# Redesigning a minibinder for a Catenulispora anti-sigma factor antagonist

A serine at the start of a helix is the landmark of this site on the anti-sigma factor antagonist from Catenulispora. The structures and outcomes that follow all come from computer prediction, and none has been checked by experiment.

Target sequence: MEFTCTARQAEQQIVVTVTGEIDLAVYPRLRAEAEIWAGKDADVILDCRQVTFMDSMGVRFLVQVRQMLNDTGHTISLANPSKPVMRVLELAGLRDLFAYTHDEREPATDGAAS

Starting binder, 94 residues: NEFEEEFSEEKFEKLLELAVKLFREFLLKEIKEEEDEDEEEIFKIFDAILKLLDAIVKGKNTGSAIKKLMRKASKSNHPIAKEIYEKFDKFLNQ

A model of the two together, with the target as the first chain:
């Protein structure tokens, strides 16, 4: 899955959707994006539903983003984090450092396959 | 001897958890400055440690991964990497 990172603003929040693999190859781009987000005086919701892999560079990124936002009085939360994201945070002992949200408005999708 | 294996596995897991603790402290203290080559290598070592911890939890073989970790740690001048190398070397040679 190709890496993508898109952000949209919604009512004093920035919703960021990240897909694909989070590692050293994409870390510089993610770091640069986080500086933009931190400049917008808003909380960040990072949707990680489609993150297929994350290593320690992804952990570094999340800790850095959290600190950048906290420095301006704002927070980050991880929306619908994938199993790879949660696994690496658990192994690193950092699961409880972050806040989490999950979709509550899921449509009934099983009967509507594809 | 099964007692020796289980005792060795517990010491090894505890050592990995200590290594993770060192990296966690590094992340929480050292987020101000930019990347340099030493920091990239330390994160490769961190990944090796996380993979080892995951393998132990899943009951997988760790022998080749330990060798890779030791190689990476031996090449780094970072204080955390040196501490990791020393502790793991003692464990492997006991």

The serine is target S56, flanked by D55 and M57. Its helix continues through R60, V63 and Q67, and nearby lies a greasy patch formed by L91, A92 and L94. The binder lays two helices across this surface. Each mutant is compared with the parent, the best design up to that point.

1. R24->T, E40->K, L50->E and L53->M come out far behind in the prediction, with no reliable placement on the target. In the parent, binder R24 hydrogen-bonds to the backbone of target A92, and binder L50 covers target L91 and A92. A shortened arginine and a charge on that greasy patch are both plausible costs, but they cannot be separated.

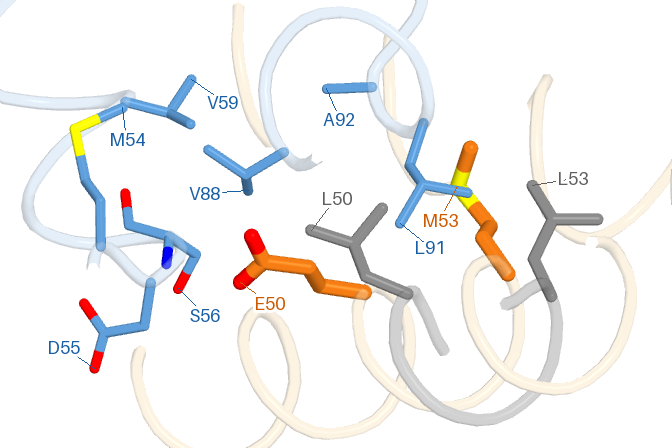
L50->E and L53->M, laid onto the parent's pose near target V88, L91 and A92, with old side chains gray, new ones orange and target residues blue. Here and below, any dashes link polar atoms that lie close in one sampled model; some don't hold up in repeat predictions, and the text doesn't count them.

2. E35->D with D47->G is expected to hurt badly. Binder D47 hydrogen-bonds to both the side chain and backbone of target S56, whereas glycine hardly reaches it. The binder shifts, and its D35 finds target Y27 and R31. Losing the serine anchor probably outweighs any relief from removing a negative charge beside target D55.

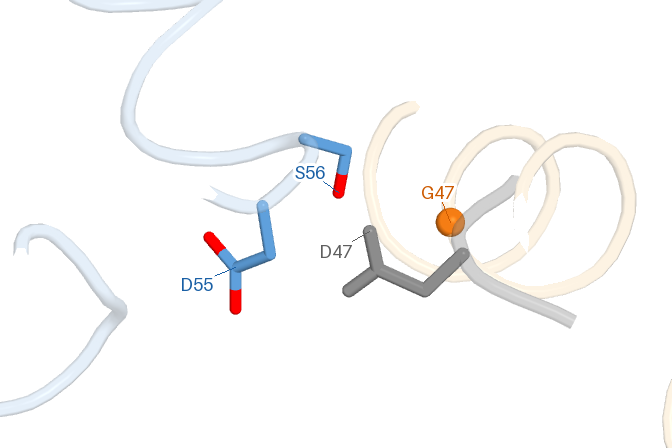
D47->G beside target D55 and S56.

3. The mutant with E40->N and L53->I falls behind in the prediction. Binder E40 rests against target L24, and binder L53 against target L91. The shorter asparagine and the differently branched isoleucine only graze these partners, so looser packing at either spot could be responsible.

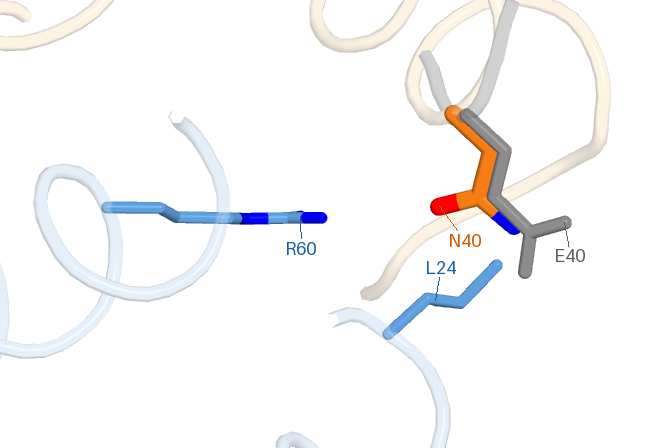
E40->N near target L24 and R60.

4. Together, R24->Q, E34->K, E35->M and L50->M are expected to hurt considerably. The glutamine still bonds to the target backbone, and binder M50 keeps target L91 while trading A92 for V88. Binder L27 loses target V63, and binder D47 sits less snugly on target S56. The contacts identify no single cause.

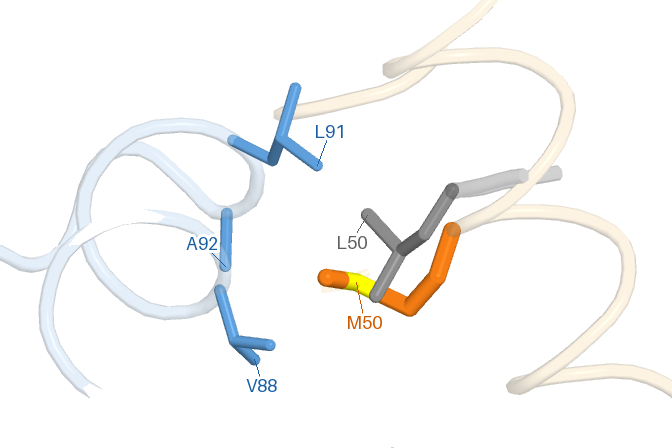
L50->M among target V88, L91 and A92.

5. L27->I, E35->A, E40->Y and F43->L put the mutant far behind in the prediction. Binder I27 touches target V59 in place of V63, and binder Y40 adds target Y27. Leucine at binder position 43 keeps the backbone hydrogen bond to target S56 but lacks the ring's close fit against it, which may contribute.

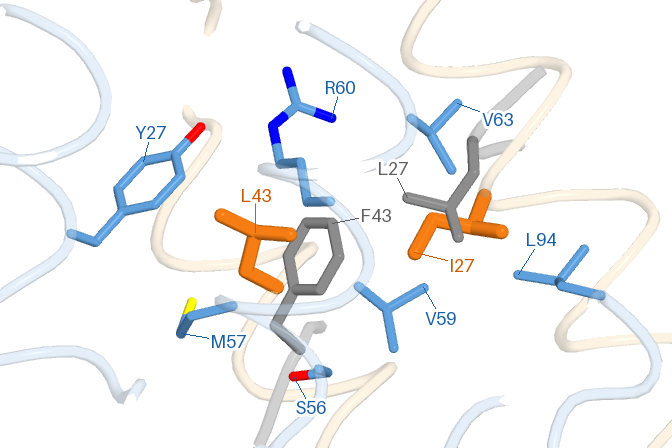
F43->L and L27->I facing target S56, M57, V59, R60 and V63.

6. Combining E35->D with F43->M is also expected to hurt a great deal. Binder D35 has no lasting contact, and the methionine reaches the same target residues as the phenylalanine: S56, M57 and R60. The first helix does exchange some partners. Perhaps a rigid ring seats the binder better than a flexible chain, though the contacts leave this open.

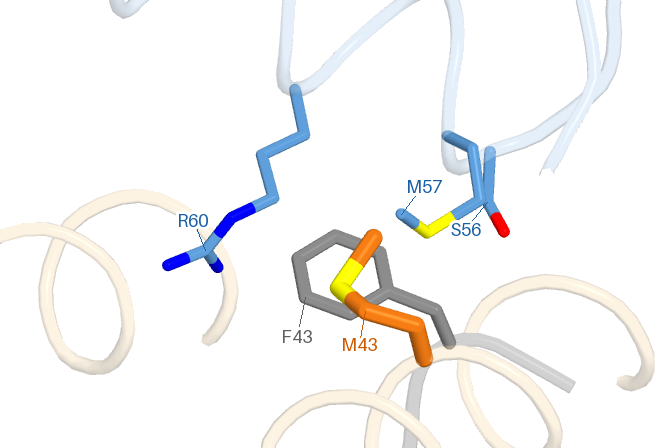
F43->M against target S56, M57 and R60.

7. With I31->V, E35->D, D38->F and A48->L, the mutant comes out ahead in the prediction, and all four changes carry forward. The smaller valine keeps target Q67 and gives up Q64, while the other three make no consistent target contact. The interface does not explain the gain. An effect on the binder's own loop or helix packing is possible.

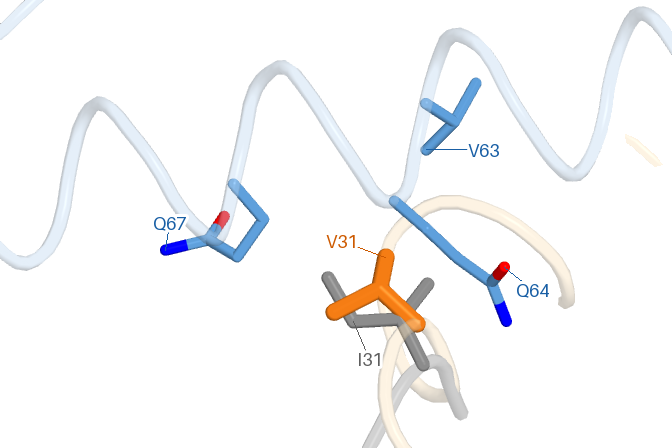
I31->V near target V63, Q64 and Q67.

8. L28->W and F46->W are expected to hurt severely, and the model cannot dock the mutant with confidence. In the parent, binder L28 meets target L97 and binder F46 meets target S56. One or both positions may lack room for an indole.

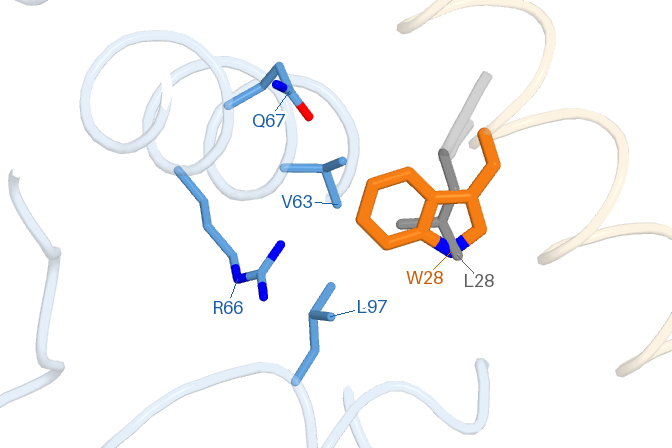
L28->W near target V63, R66, Q67 and L97.

9. V20->A paired with F43->A comes out behind in the prediction. Binder A20 only brushes target A92, which the valine sat against. Binder A43 retains its backbone bond to target S56 and contact with M57, but no longer covers S56 or R60. Binder F23 picks up new contacts, apparently without making up for the lost bulk.

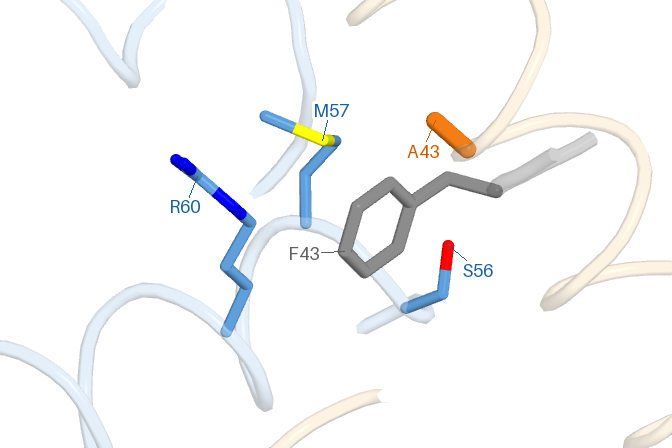
F43->A beside target S56, M57 and R60.

10. The prediction leaves L27->G, L28->F, F43->K and F46->W far behind, without a trustworthy binding mode. Glycine removes a side chain that lay against target R60, and lysine brings a positive charge to another position facing that arginine. Either could be damaging, as could the two bulkier replacements.

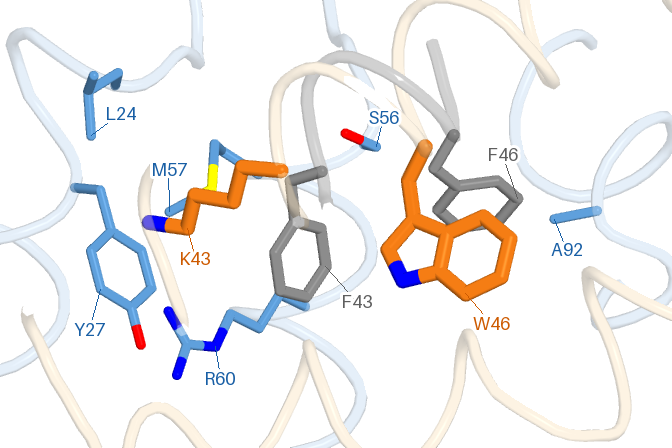
F43->K and F46->W, laid onto the parent's pose near target S56, M57, R60 and A92.

11. K32->Y with F46->L is expected to hurt. The lysine scarcely met the target, whereas the tyrosine lies against target Q67 and M68, hydrogen-bonds to D71 and makes a backbone bond to R31. Binder L46 still touches target S56, but binder V31 loses target Q67. The added contacts make this result hard to explain.

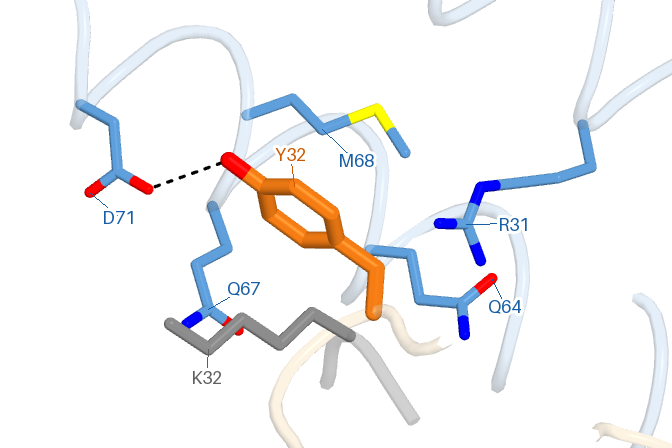
K32->Y among target R31, Q67, M68 and D71.

12. L27->F and K32->L come out ahead in the prediction, giving a new parent. Binder L27 touched only target R60, while the phenylalanine spreads over S56, V59, R60 and L94. Binder L32 settles against target V63 and Q67, and binder R24 gains a salt bridge to target D96. Fuller nonpolar coverage of the serine's helix is a likely reason, though neither change is tested alone.

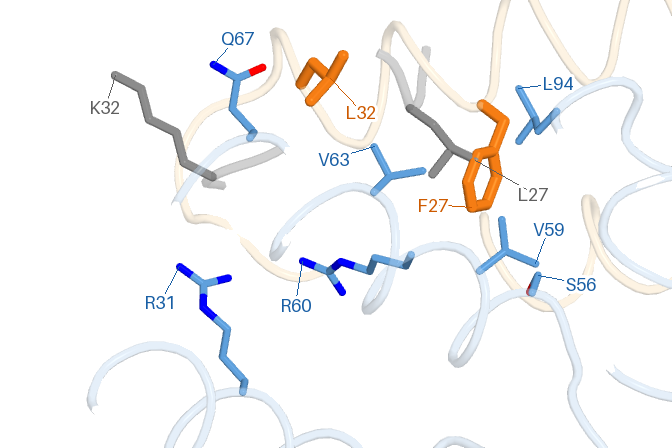
L27->F and K32->L along target S56, V59, R60, V63, Q67 and L94.

13. F27->Y together with K58->L is expected to hurt greatly, and no dependable pose emerges. Tyrosine adds a hydroxyl to a ring lying against target V59 and L94, where it may find no hydrogen-bond partner. Removing binder K58 from beside target R87 should ease repulsion, so the hydroxyl is the likelier suspect.

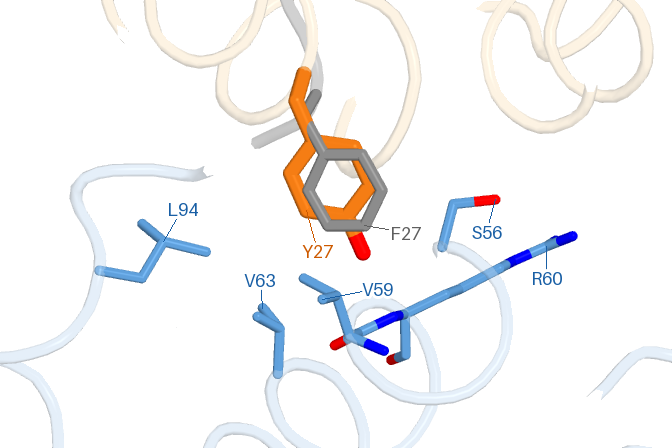
F27->Y near target S56, V59, R60, V63 and L94.

14. A mutant carrying E25->K, F43->A, L52->F and L53->K trails by a wide margin in the prediction. Binder positions 25 and 52 make no regular target contact. Alanine again uncovers target S56 and R60, and binder K53 brings a charged side chain against target L91. Both could weaken the nonpolar interface.

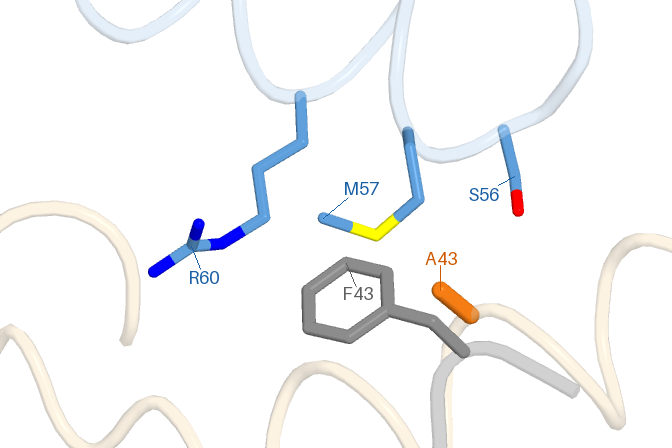
F43->A next to target S56, M57 and R60.

15. V20->A with L53->A is expected to help, and both changes are kept. Binder position 20 is marginal to the interface with either residue, and binder A53 still meets target L91. Binder L50 and D54 now contact that leucine too, and binder F23 reaches target L94, although a few other contacts go. Smaller side chains may let the helices settle closer on this patch.

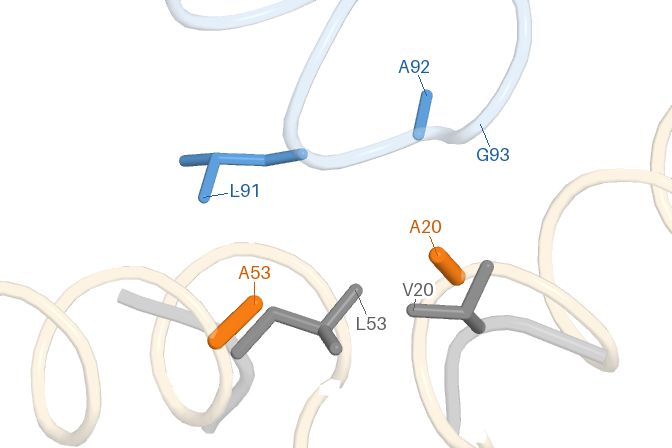
V20->A and L53->A opposite target L91, A92 and G93.

16. E25->K and F43->A finish far behind in the prediction. Binder position 25 stays clear of the target. Without its ring, binder position 43 loses target M57, the backbone bond to S56 and most of its contact with R60, and the binder shifts. The missing phenylalanine is the probable cause, since every mutant replacing it falls behind, though always with other changes present.

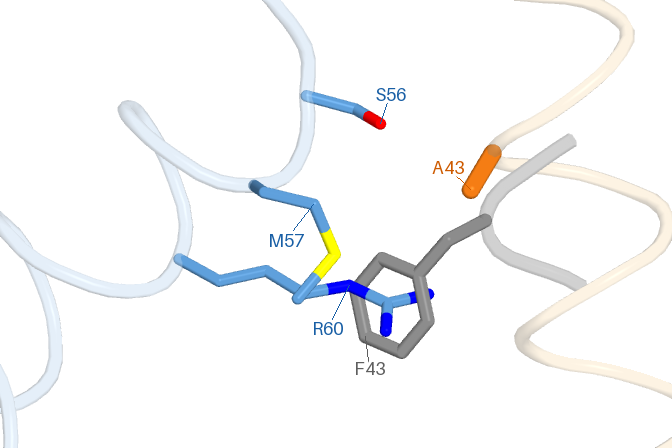
F43->A with target S56, M57 and R60.

Mutant 15 is the best design overall, far ahead of the start in the prediction and with a confidently modelled interface. It carries V20->A, L27->F, I31->V, K32->L, E35->D, D38->F, A48->L and L53->A. Binder F38, which had no consistent contact when introduced, now lies against target L24, M57 and R60.

Final binder: NEFEEEFSEEKFEKLLELAAKLFREFFLKEVLEEDDEFEEEIFKIFDLILKLADAIVKGKNTGSAIKKLMRKASKSNHPIAKEIYEKFDKFLNQ

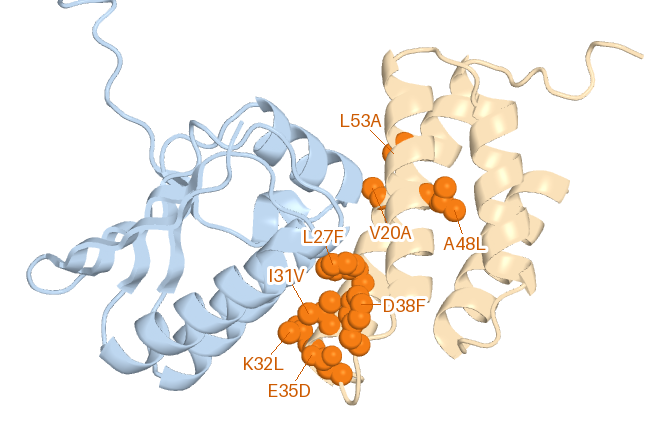
The final complex, with the target pale blue, the binder pale orange and side chains that differ from the start as orange spheres.

For this target, the predictions favor a polar anchor surrounded by well-fitted nonpolar side chains. Binder D47 hydrogen-bonds to target S56, despite the neighboring D55. Phenylalanines at binder positions 27 and 43 cover target V59, M57 and R60, while binder L28, V31 and L32 continue the coverage around target V63. On the target's L91, A92 and L94 patch, the favored binder residues are F23 and L50, with alanines at 20 and 53. At the rim, binder R24 pairs with target D96, and binder D54 with target R87.

The predictions argue against removing the aspartate anchor, replacing F43, putting tyrosine or glycine at binder position 27, introducing tryptophan at 28 or 46, and placing charges at 50 or 53 against target L91. Each of these warnings comes from changes made in combination, so its individual weight remains uncertain.